Side-chain swaps in a minibinder against an Acetobacteraceae cupin

The target is a cupin from Acetobacteraceae.

Target sequence: MSMRKTLMFAALLILPGMTAQAARPPTTPAPAILPDTTQPTPPQRLYRHLWADDKGVSHITTCPVHDFFLKSMSPPAGPQWQDPMAPQMATIMMTVQPAHWNGTWHPDPKPQWIIPLQGRWYVRAMDGTRVEMGPGDILLGEDQAVRPMAKGPFRGKKGHDAGNVGDGPVTLMVIQSEAAPVTNQPCRYN

Starting binder: MTEEEKEEFREILKALGLTKSQIDNLVDVLEEISKTEDEEEKKLLEDFFVEVVIMKADNDGFPI

All structures and effects described here are a model's predictions, plausible but untested by experiment.

1. The starting binder is the first template, the design a mutant is judged against. L16V and F48M alter its Leu16, which grazes target Ala11, and Phe48, which rests against target Pro107, Pro148 and Lys158. Together they produce much looser predicted binding. The mutant cannot be placed reliably. Losing a flat ring between prolines is a plausible cause, but neither swap is tested alone.

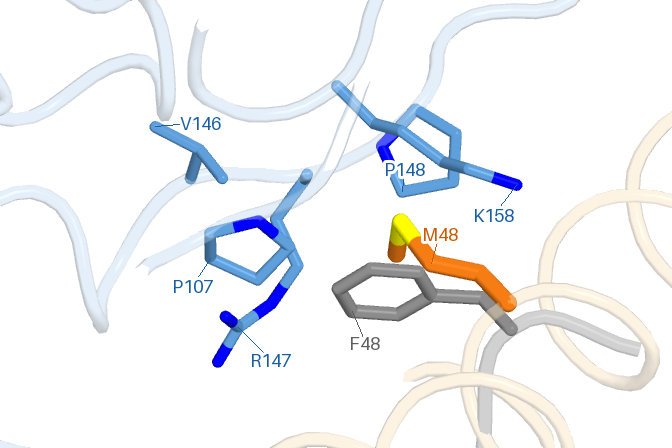
F48M, overlaid on the template's pose near target Pro107, Pro148 and Lys158, with the old side chain gray, the new one orange and target residues blue. Dashes in these pictures mark polar contacts in a single prediction; the text counts only contacts that most of the models share.

2. Binder Glu41, in helix 3, lightly contacts target Ala150 and Lys151. E41R is predicted to bind far more loosely than the template. No dependable complex emerges, perhaps because the reversed charge repels the target's lysine.

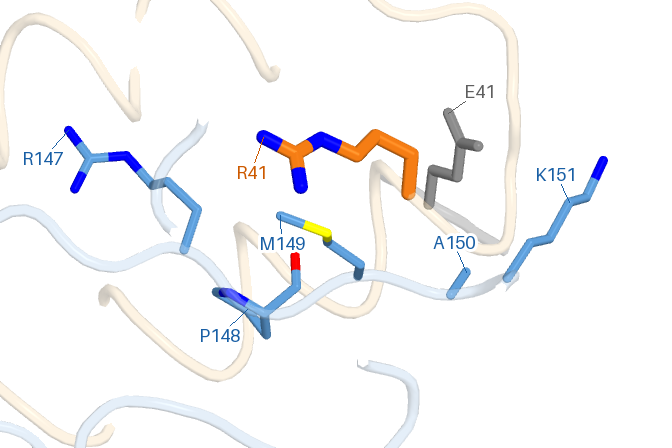
E41R, overlaid on the template's pose near target Ala150 and Lys151.

3. F9Y and K56R replace binder Phe9, which lies against target Arg4, Leu7 and Met8, and Lys56, which has no lasting partner. The mutant is expected to bind more strongly, and becomes the template. Tyr9 leans on target Arg4 and hydrogen-bonds to its backbone. Arg56 meets target Pro109 and hydrogen-bonds to the backbones of that residue and Asp108. Either swap could account for the gain.

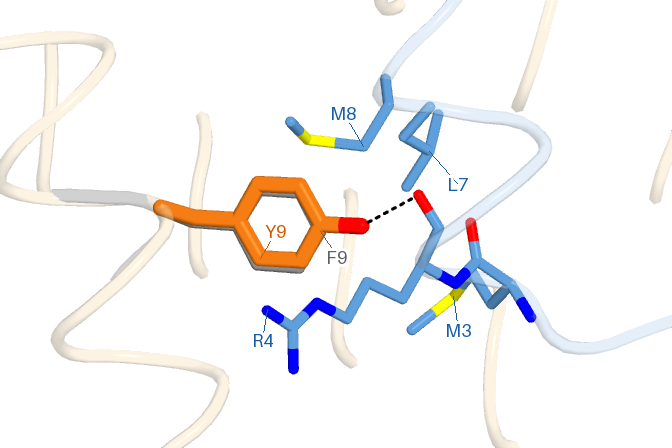
F9Y beside target Arg4, Leu7 and Met8.

4. Phe62, in the binder's tail loop, brushes target Pro109. Introduced into the template, F62Q is predicted to impair binding. Gln62 remains a marginal neighbour of Pro109, but the binder shifts, and its Arg56 loses both the packing against Pro109 and the bond to target Asp108. The cost may therefore be indirect.

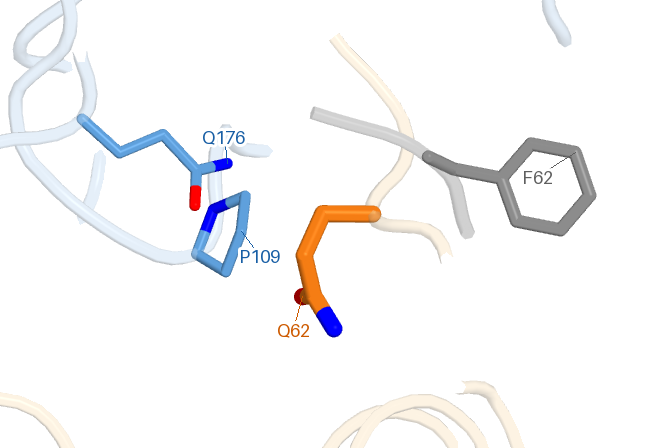
F62Q near target Pro109 and Gln176.

5. Y9Q removes the binder tyrosine that packs against and bonds to target Arg4. Benchmarked against the template, it ranks about equally for predicted binding. Gln9 finds no consistent partner, so those contacts seem dispensable, and the earlier gain more likely came from K56R.

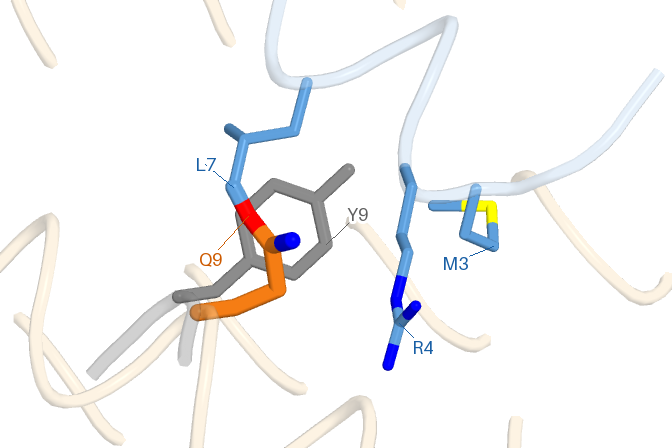
Y9Q near target Met3, Arg4 and Leu7.

6. The binder's terminal Ile64 nestles against target Ile114 and Trp121, its backbone hydrogen-bonded to target His106. Compared with the template, I64N produces much looser predicted binding. The model finds no convincing arrangement. A polar amide probably cannot repay the cost of shedding water to enter this hydrophobic pocket.

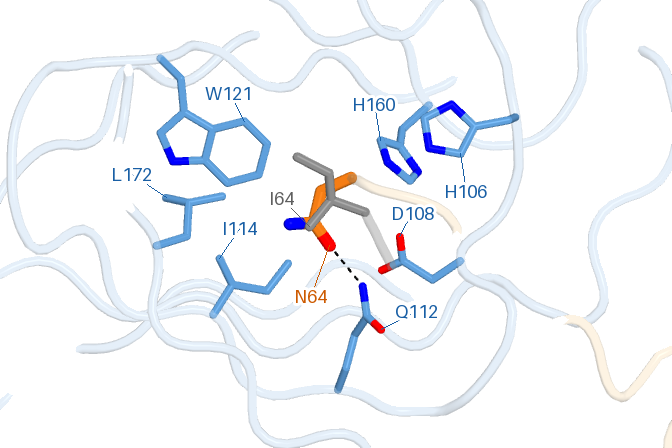
I64N among target His106, Ile114 and Trp121.

7. Y9R again replaces binder Tyr9, the partner of target Arg4. It is probably indistinguishable from the template in modelled binding. Arg9 makes no persistent contact. As the binder moves, its Glu40 gains a salt bridge to target Arg155 and its Arg56 loses the bond to target Asp108, changes that may offset each other.

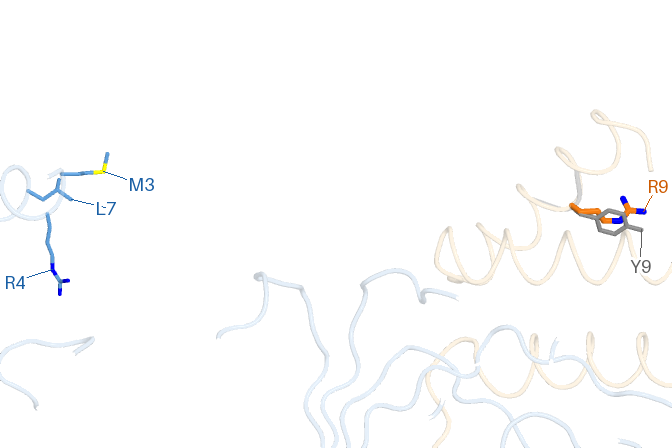
Y9R near target Met3, Arg4 and Leu7.

8. Binder Phe49, in helix 3, presses against target Leu7. The F49M mutant is predicted to show far weaker binding than the template. Its position on the target is left uncertain. Methionine is also hydrophobic, so the ring's bulk and rigidity may be what matter, whether at the interface or within the binder's fold.

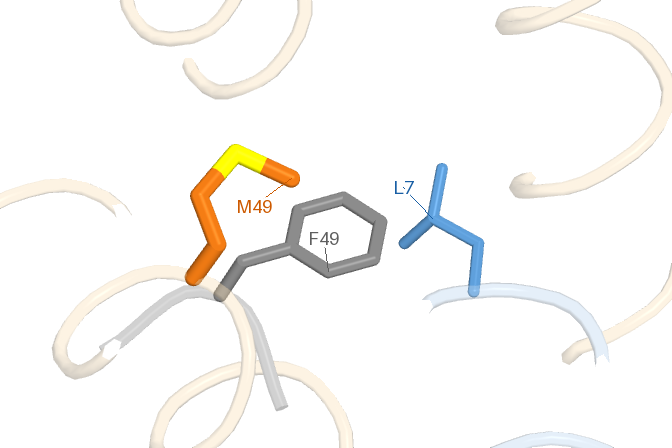
F49M beside target Leu7.

9. Binder Arg56 lies against target Pro109 and hydrogen-bonds to the backbone of target Asp108 and Pro109. R56Y greatly boosts predicted binding, and the mutant becomes the template. Tyr56 gives up the hydrogen bonds but stays against the proline, a ring that aromatic side chains often stack well with. The binder resettles, bringing its Met55 onto Pro109 and adding a backbone hydrogen bond from its Ile64 to target His160. The benefit may lie as much in this new seating as in the tyrosine's own contact.

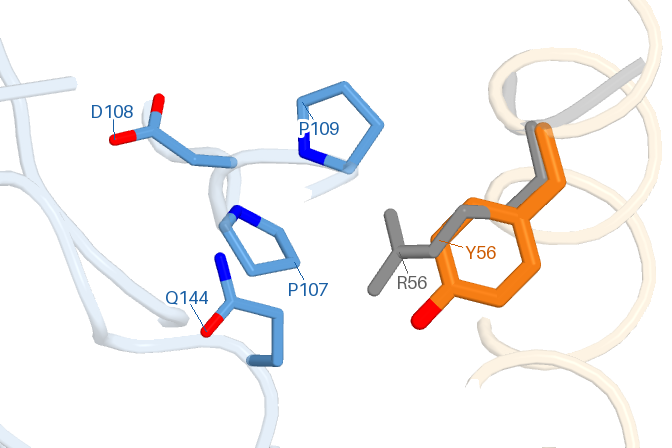
R56Y beside target Asp108 and Pro109.

10. Binder Glu32, in helix 2, lies along target Arg147 and forms a salt bridge with it. E32D ranks level with the template for predicted binding. The shorter Asp32 loses the packing but keeps the bridge, suggesting that charge matters more than length here.

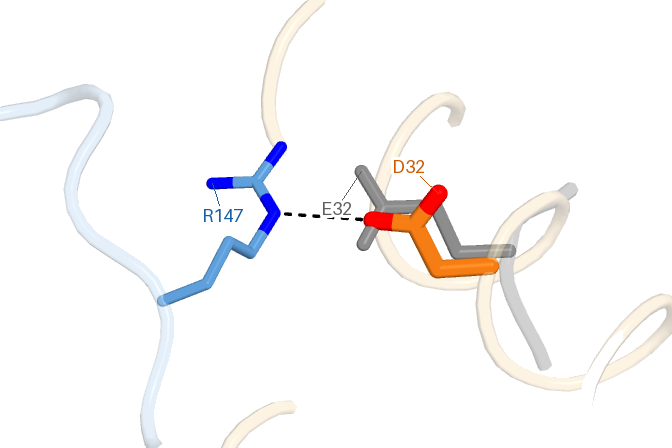
E32D beside target Arg147.

11. D24N alters binder Asp24, which has no regular target partner. The accompanying I64V trims binder Ile64, now among target Ile114, Trp121, Leu172 and Val174, with backbone bonds to target His106 and His160. The pair produces predicted binding equivalent to the template's. Asn24 stays unengaged, while Val64 loses Val174 and the His106 bond, gains target Trp101 and keeps the rest. The pocket apparently accepts a smaller residue that is still hydrophobic.

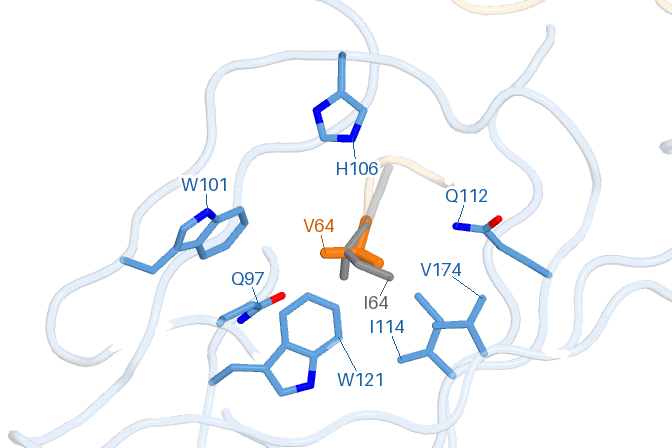
I64V among target Trp101, Ile114 and Trp121.

12. Binder Asn25, in helix 2, hydrogen-bonds to target Arg147 and the backbone of target Gln144. N25V is far looser in computed binding than the template. Val25 only skims those residues and target Pro181, and the displaced binder loses the contact between its Val29 and Arg147. Valine's side chain cannot hydrogen-bond, which likely removes an anchor for the helix.

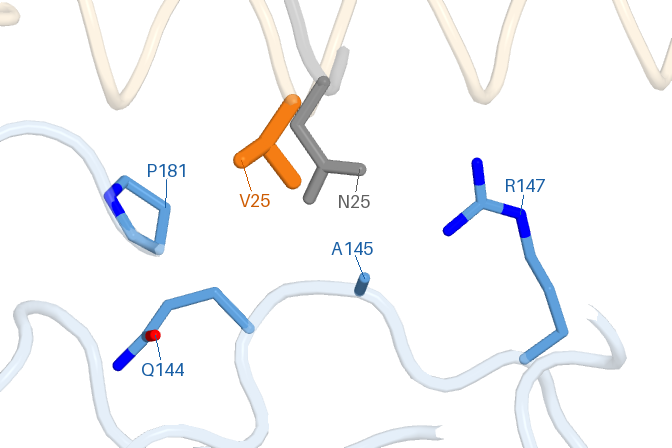
N25V near target Gln144, Arg147 and Pro181.

13. Binder Asp28 makes only glancing contact with target Arg147. The D28S mutant is expected to bind on par with the template. Ser28 hydrogen-bonds to the arginine, perhaps just making up for the lost charge attraction.

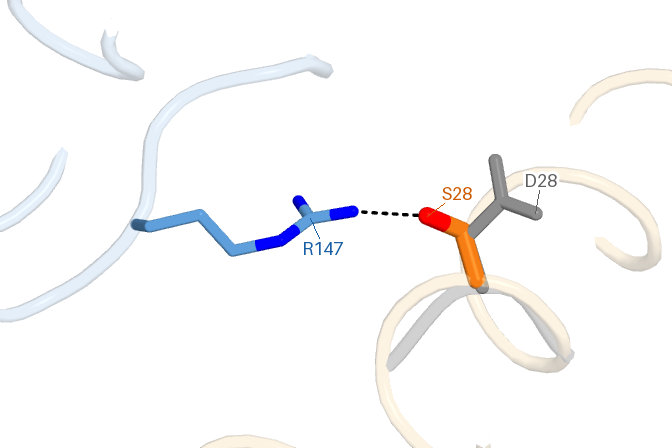
D28S beside target Arg147.

14. In the current template, binder Phe62 sits against the target's strands at Met93, Val174 and Gln176. F62T is predicted to boost binding, and the mutant becomes the template. Thr62 keeps the Met93 contact and hydrogen-bonds to target Gln112 and Gln176. Its short side chain, with both a methyl and a hydroxyl, seems suited to this mixed surface. Polarity alone may not suffice, given the result for glutamine, although that was tried in an earlier pose.

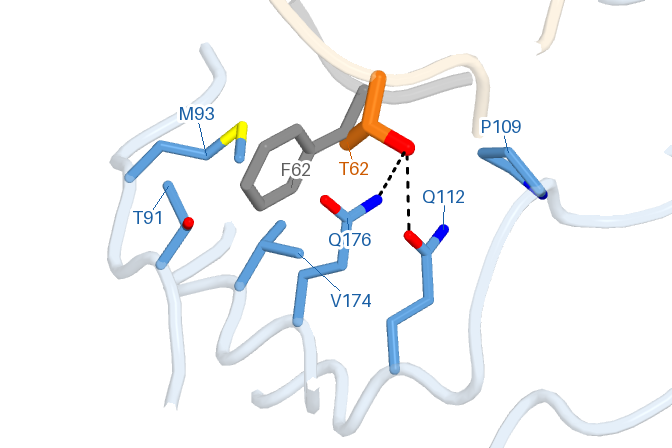
F62T among target Met93, Gln112 and Gln176.

15. Binder Tyr9 now rests on target Lys5 and Met8, and Y9F restores the original residue. The mutant ranks about equally with the template for predicted binding. Phe9 holds no stable contact, again suggesting that this position contributes little.

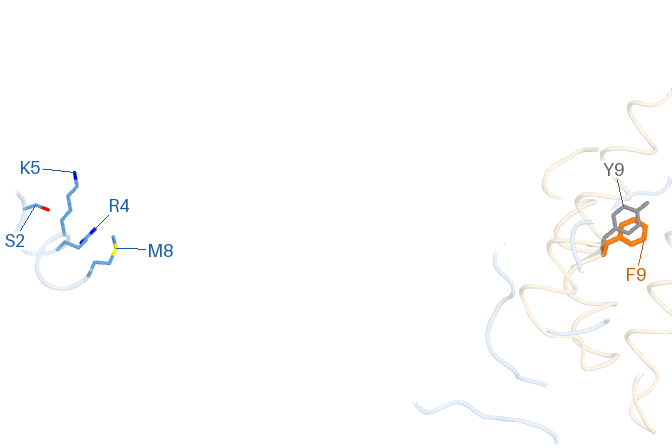
Y9F near target Lys5 and Met8.

16. Binder Ala57, in helix 3, just reaches target Leu15. Compared with the template, A57L produces looser predicted binding. Despite its size, Leu57 establishes no lasting target contact, and the contacts do not explain the loss.

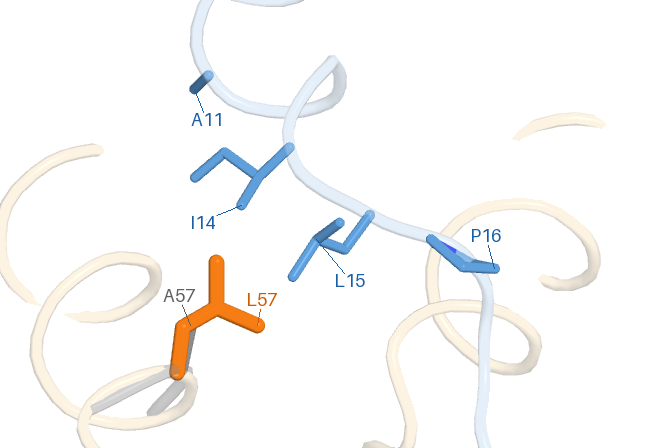
A57L near target Ile14 and Leu15.

The best design overall is mutant 14, which carries F9Y, K56Y and F62T. It is predicted, in a confidently modelled complex, to bind far better than the starting binder.

Final binder: MTEEEKEEYREILKALGLTKSQIDNLVDVLEEISKTEDEEEKKLLEDFFVEVVIMYADNDGTPI

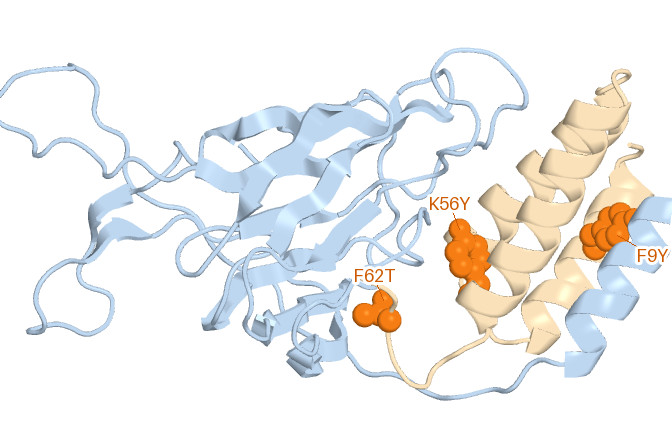
The final complex, with the target pale blue, the binder pale orange and side chains that differ from the start as orange spheres.

The predictions favor a binder whose tail ends in a branched hydrophobic residue, with Ile64 or Val64 in the target pocket lined by Trp101, Ile114, Trp121 and Leu172. Nearby, they favor a small hydroxyl-bearing residue at binder position 62 to engage target Gln112 and Gln176. Helix 3 fares best with Tyr56 against target Pro109 and with Phe49 retained beside the target's N-terminal helix. Binder Phe48, between target Pro107 and Pro148, also seems worth keeping, though its role was not isolated. Facing target Arg147, the predictions favor the hydrogen-bonding Asn25 and accept either acidic residue at binder position 32.

Binder position 9 appears permissive, as do 24 and 28 on narrower evidence. The predictions argue against a polar amide at 62 or 64, a nonpolar residue at 25, methionine at 49, leucine at 57 and a positive charge at 41, beside target Lys151.